A nanobody against a y4mF family transcriptional regulator

A site that mixes charged side chains with an exposed tryptophan poses a double problem: a binder must cover the aromatic ring while compensating nearby polar groups for the water they lose. The y4mF family transcriptional regulator from Enterobacteriaceae presented such a site across its helices and loops. All structures and outcomes here reflect how a predictive model saw the interface, and none was measured in a laboratory.

Target sequence: MGLLNMFNDAVKKLQKEKRVLTLGQLVDAICSGDLRKECKLDRNAFAELVGTTRKTIREYEAWEKSPQMRMIFNIAATLGIKLQMPGAHHGND

Starting nanobody: QLQLVESGGGLVQAGGSMRLSCAASRNIINFHMGWHRQAPGKQRELVAKIDDKGAEYADSVKGRFTISRDNTKNTVYLQMNSLKVEDTAVYYCAARDVGAANAYWGQGTQVTVSS

Folding the sequences together gives this model.
């Protein structure tokens, strides 16, 4: 089922955007559940997509467990999100 | 360190209203603030959260609960209206530093809704 989740229209749209986020913005999106909801996936499907368990996703979204840096980078890579390094200059359009 | 203390819980009849308060030991401007609840035999769930982008609610409480905060008093509130028996739970105030995964938790306050 992880393969089918990778072909989800909402996931593909997010990957096509090549969104740039700071580490903190991505952590906030993971722990709020906003990222998963944007993908239009339930917790089980999102967990399959990013290579973890539904329990772990629930724990992140309930603020009971902190995602490790390895998981944060993996989620970013999976969804085509580029992480902006701390202290880097960034331009607004 | 951030310490959170909940108050305002108790017994209320179904259909009634109750307001919970969460006092923080210091300035909360750089925190995501949230209310979570844990009903008997269930996992703890996020009920409402508030940050600089606004408030967000679990589907089960939308339209009935309102989260708010007063940064001058370092306090977060949960106004609960039209209470149902299934809202019975221990309610926890939580704070998560912006950009961090770690959360601070209050001790919890019991809300019991009787039919």
């Amino acid at each position: 089922m992880g393969l089918l989740n990778m072909f989800n229209d909402a996931v593909k749209k997010l990957q096509k955007e090549k969104r740039v986020l700071t580490l903190g913005q991505l952590v906030d999106a993971i722990c709020s559940g906003d990222l998963r909801k944007e993908c239009k996936l339930d917790r089980n499907a999102f967990a399959e997509l990013v290579g973890t368990t539904r329990k772990t996703i629930r724990e992140y979204e309930a603020w009971e467990k902190s995602p490790q840096m390895r998981m944060i980078f993996n989620i970013a890579a999976t969804l085509g999100i580029k992480l902006q390094m701390p202290g880097a200059h960034h331009g607004n359009d | 360190q951030l310490q959170l203390v909940e108050s305002g819980g108790g017994l209320v009849q179904a259909g009634g209203s109750m307001r919970l308060s969460c006092a923080a030991s210091r300035n909360i401007i750089n925190f995501h603030m949230g209310w979570h609840r844990q009903a008997p035999g269930k996992q703890r769930e996020l009920v409402a959260k508030i940050d600089d982008k606004g408030a967000e609610y679990a589907d089960s409480v939308k339209g009935r609960f309102t989260i708010s905060r007063d940064n001058t008093k370092n306090t977060v509130y949960l106004q609960m209206n039209s209470l149902k028996v299934e809202d019975t739970a221990v309610y926890y105030c939580a704070a998560r530093d912006v950009g961090a995964a770690n959360a601070y938790w209050g001790q919890g306050t019991q809300v019991t809704v009787s039919s």

Numbering runs sequentially along each chain rather than by an antibody scheme. Initially, binder H32, H36, A94, R96, A103 and W105 surrounded target W63, while binder R96, R44 and E56 formed salt bridges with target D28, E64 and K37, respectively. Each round was compared with the best design so far, called the template.

Round 1 tested H32N/A100G. In CDR1, H32 had hydrogen-bonded to target D28 and rested against it and target W63; in CDR3, A100 had grazed target V27 and D28. The variant was predicted to bind about equally well, and the template stayed. N32 kept only the tryptophan contact and G100 remained peripheral, suggesting that the histidine's hydrogen bond was dispensable.

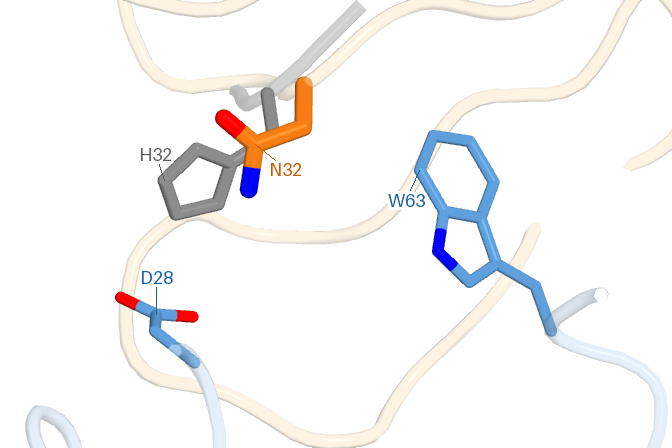
H32N beside target D28 and W63, with the old side chain gray, the new one orange and target residues blue. Here and below, any dashes link polar atoms that lie close in one sampled model; some don't hold up in repeat predictions, and the text doesn't count them.

Round 2 made G99L/A103R in CDR3. The G99 backbone had hydrogen-bonded to target D28, and A103 had lain against target W63. The pair was disfavored by the calculation. No reliable binding arrangement emerged; either larger side chain might have crowded the loop.

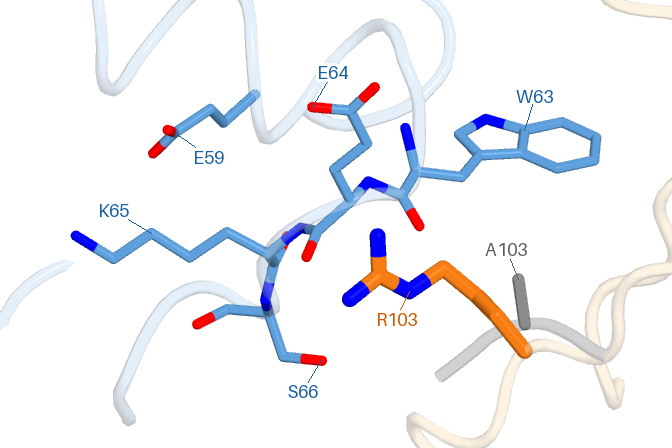
A103R laid onto the template's pose, near target W63, E64 and S66.

Round 3 combined K49Y/D97R. K49 in CDR2 had only brushed target S32 and D34, and D97 in CDR3 had no consistent partner. This was a better predicted binder and became the template. Y49 lay against target S32 and W63, while R97 still lacked a partner. Either the added packing or a more positive loop near acidic target residues could have helped.

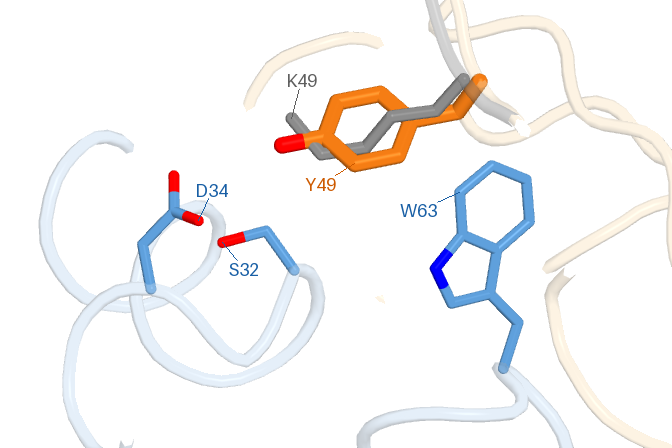
K49Y with target S32, D34 and W63.

Round 4 applied Y49K/A100Y, removing that tyrosine from target S32 and W63 and enlarging the alanine at the edge of target V27 and D28. The calculation favored the variant, which was carried forward with R97 retained. K49 now hydrogen-bonded to the backbone of target S32 and E61 and leaned on target W63, while binder K53 and E56 gained salt bridges to target D34 and K37. Y100 remained marginal. The polar network may explain the gain, but neither mutation could be credited alone.

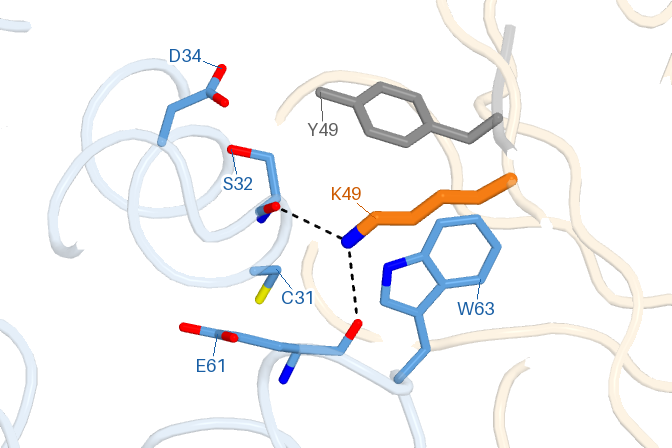
Y49K with target S32, E61 and W63.

Round 5 introduced R96F/Y100H in CDR3. R96 had paired with target D28 and pressed against target C31 and W63, whereas Y100 had skimmed target V27 and D28. The variant was predicted to bind far worse and could not be placed with confidence. Loss of the salt bridge was a plausible cause, although two residues had changed.

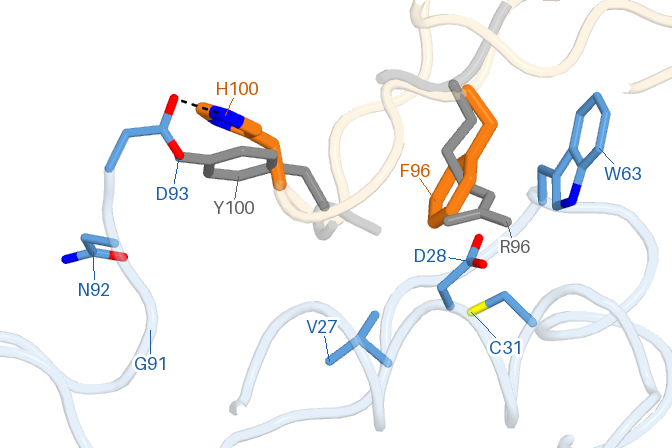
R96F/Y100H with target V27, D28, C31 and W63.

Round 6 changed the same arginine alone, with R96N, at its site among target D28, C31 and W63. The result was a far poorer predicted binder, with no dependable pose. Asparagine, though polar, probably lacked both the charge to pair with the aspartate and the length to reach the ring.

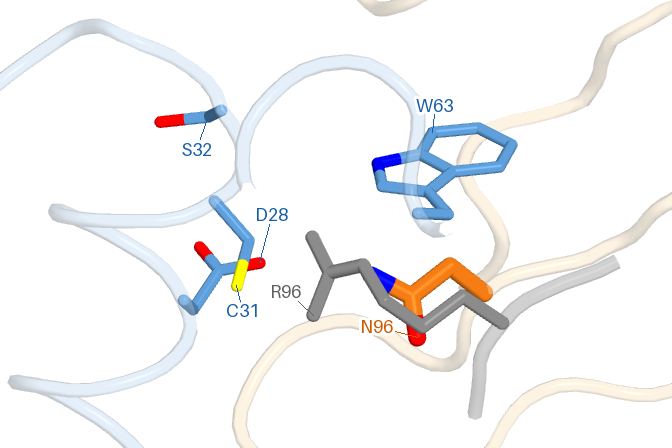
R96N with target D28, C31 and W63.

Round 7 tried G34M/V98Q. G34 in CDR1 had scarcely reached target W63, and V98 in CDR3 had grazed target D28. The variant was predicted to bind worse. M34 met the tryptophan, but binder K49 lost its contact there, and binder Q43 and W105 released target R58 and E64. The methionine may have displaced existing packing.

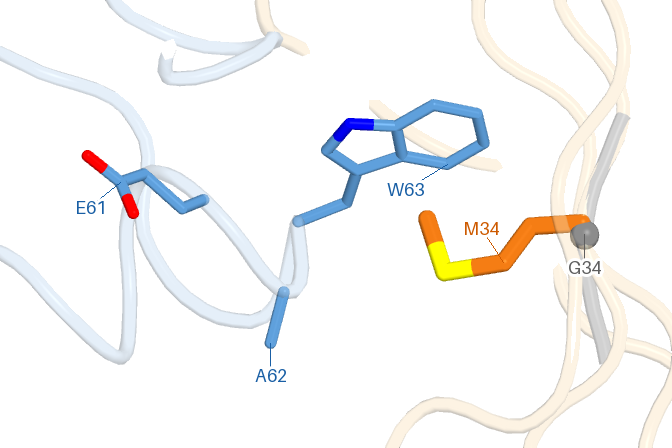
G34M with target E61, A62 and W63.

Round 8 isolated R96F, again replacing the partner of target D28, C31 and W63. It was strongly disfavored by the calculation, and no credible complex formed in the model. This mutation alone could thus account for round 5. An aromatic ring apparently could not replace a side chain offering both packing and positive charge.

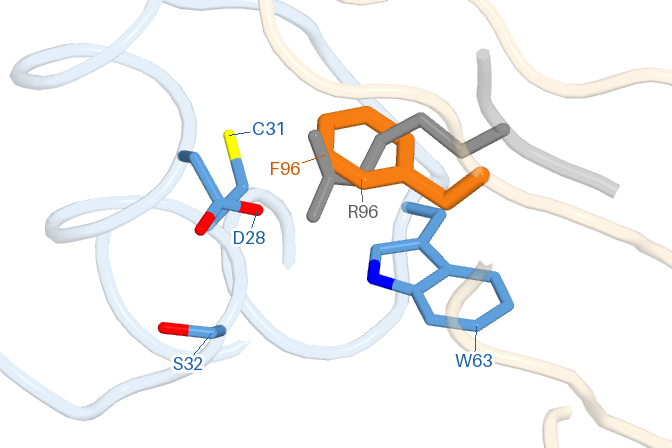
R96F with target D28, C31 and W63.

Round 9 made H32P, where the histidine had hydrogen-bonded to target D28 and touched target W63. The variant was predicted to bind better and became the template. P32 kept only the tryptophan contact. Binder H36 and K49 gained hydrogen bonds to the backbone of target A62 and C31, and binder L46 met target A62, although hydrogen bonds to target R58 and S66 disappeared. Proline restricts its backbone and may have held CDR1 in a shape that seated the whole face better.

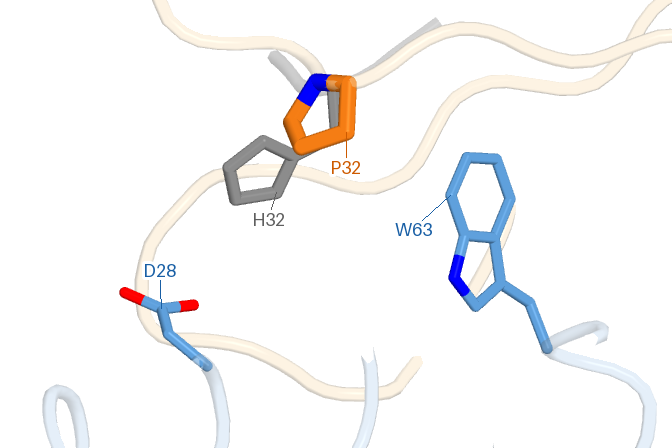
H32P with target D28 and W63.

Round 10 paired K49R/E56W in CDR2. K49 had hydrogen-bonded to the backbone of target C31, S32 and E61 while touching target W63, and E56 had formed salt bridges with target K37 and R43. This was a far poorer predicted binder. Of those backbone partners, R49 kept only target S32; it paired with target D34 but approached the like charge of target K37. W56 hardly engaged, and binder R44 lost target E64. Disrupted charge pairing probably contributed.

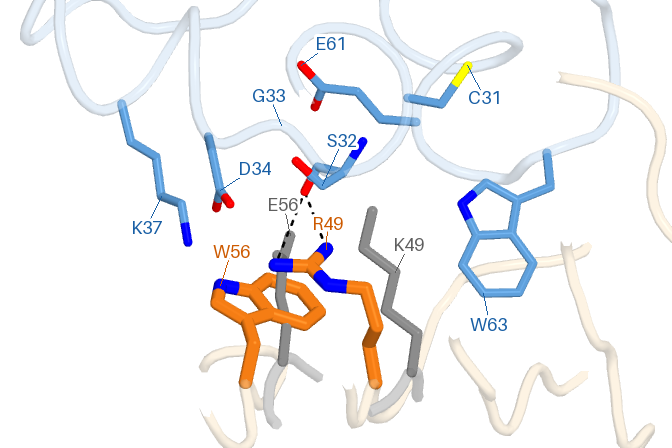
K49R/E56W with target S32, D34, K37 and W63.

Round 11 tested V98L at a position only lightly touching target D28. Predicted binding was essentially unchanged, so valine stayed. Leucine made the same glancing contact, and its extra carbon presumably found nothing to cover.

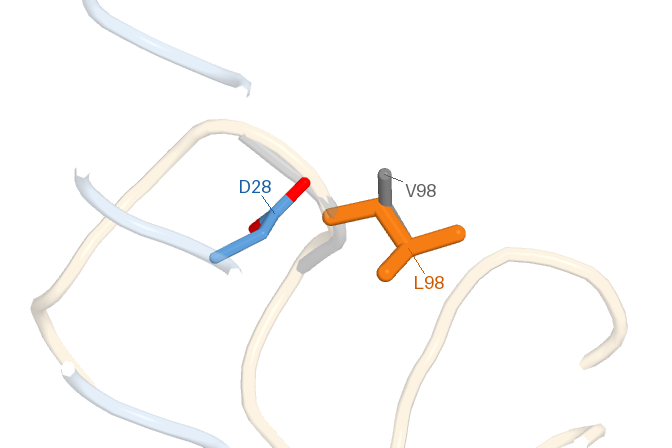
V98L with target D28.

Round 12 introduced N102G in CDR3, where the asparagine now only brushed target S66. The variant was predicted to bind far worse. The G102 backbone hydrogen-bonded to that serine, while binder K49 lost its bond to target C31. These small shifts did not explain so large a drop; glycine may have made the loop too flexible.

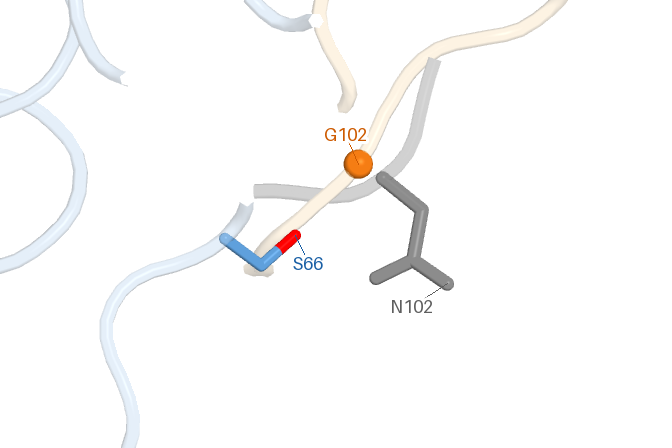
N102G with target S66.

Round 13 combined R96L/A101I. R96 had engaged target D28, C31 and W63, and A101, also in CDR3, had rested on target S66. The calculation strongly disfavored the pair and gave no reliable pose. The effect of isoleucine was unresolved, but the result matched the other uncharged replacements of R96.

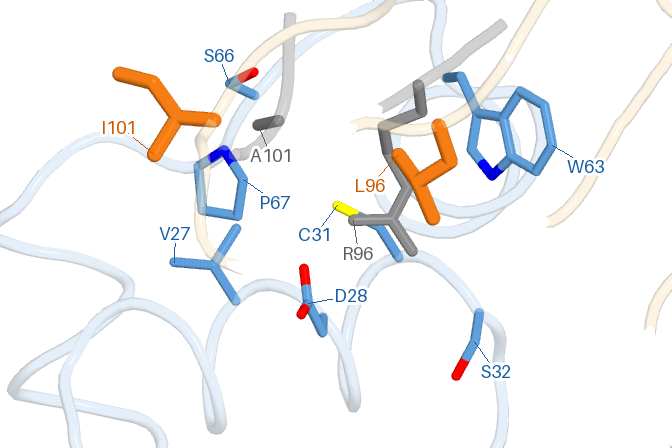
R96L/A101I with target D28, C31, W63 and S66.

Round 14 made P32G/A103V. P32 had sat against target W63, which A103 now barely reached. The result was a much poorer predicted binder. V103 gained packing on the ring as G32 largely lost it, and the salt bridges to target E64 and R43 vanished. A looser CDR1 or the bulkier valine could have shifted the binder.

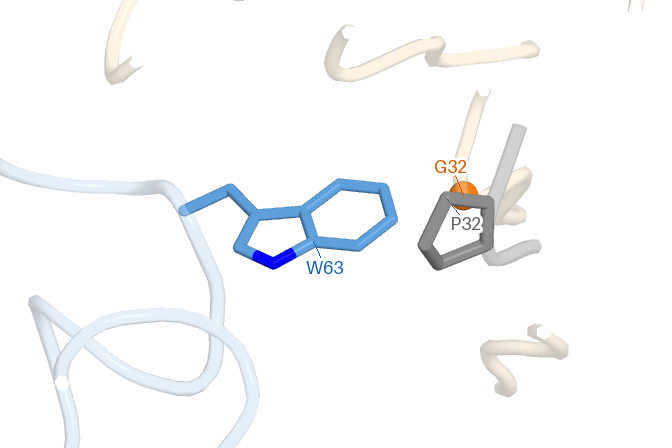
P32G with target W63.

Round 15 tried M33F/K49N. M33 in CDR1 had grazed target W63, while K49 had held that ring and the backbone of target C31, S32 and E61. The variant was predicted to bind much worse. F33 stayed marginal, N49 had no lasting contact, and the salt bridges to target E64 and R43 were lost. Asparagine was probably too short, though phenylalanine may also have disturbed CDR1.

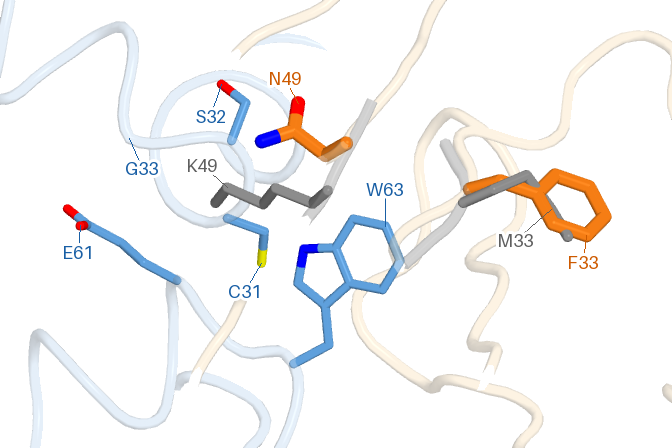
M33F/K49N with target C31, S32, E61 and W63.

Round 16 tested M33T/K49R, altering the same methionine near target W63 and the same backbone-binding lysine. It was heavily disfavored by the calculation. T33 remained peripheral. R49 kept the ring contact and the bonds to target C31 and E61 but merely lay against target S32, and binder H36 and L46 lost their respective hydrogen bond and packing at target A62. Arginine's broad, flat tip may have fitted less well than lysine's compact amine, although M33T could have shared responsibility.

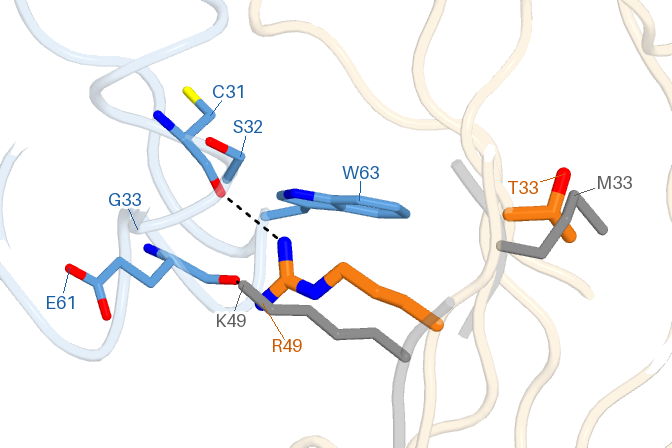
M33T/K49R with target C31, S32, E61 and W63.

The best design overall was the template from round 9. It differed from the start by H32P/D97R/A100Y and was predicted to bind far better, with a confidently modelled interface.

Final sequence: QLQLVESGGGLVQAGGSMRLSCAASRNIINFPMGWHRQAPGKQRELVAKIDDKGAEYADSVKGRFTISRDNTKNTVYLQMNSLKVEDTAVYYCAARRVGYANAYWGQGTQVTVSS

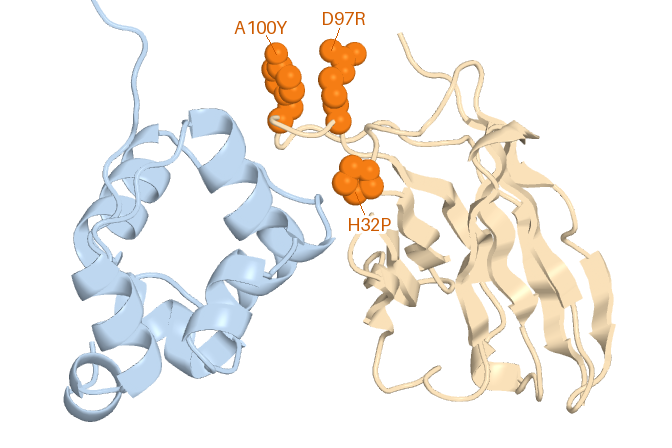
The final complex, with the target pale blue, the binder pale orange and the H32P/D97R/A100Y side chains as orange spheres.

The predictions favored a binder that surrounded target W63 while satisfying the polar groups nearby. The clearest preference was arginine at binder position 96, spanning that ring and target D28. Proline was favored at binder position 32, and asparagine over glycine at 102. Paired mutations gave less direct support for binder K49 against the target backbone, E56 facing target K37 and R43, and small residues at binder positions 34, 99 and 103. Binder R97 and Y100 accompanied gains without proven roles. The changes to avoid, by these predictions, were removing the charge at position 96, putting glycine at 32 or 102, and trading the CDR2 polar network for bulk.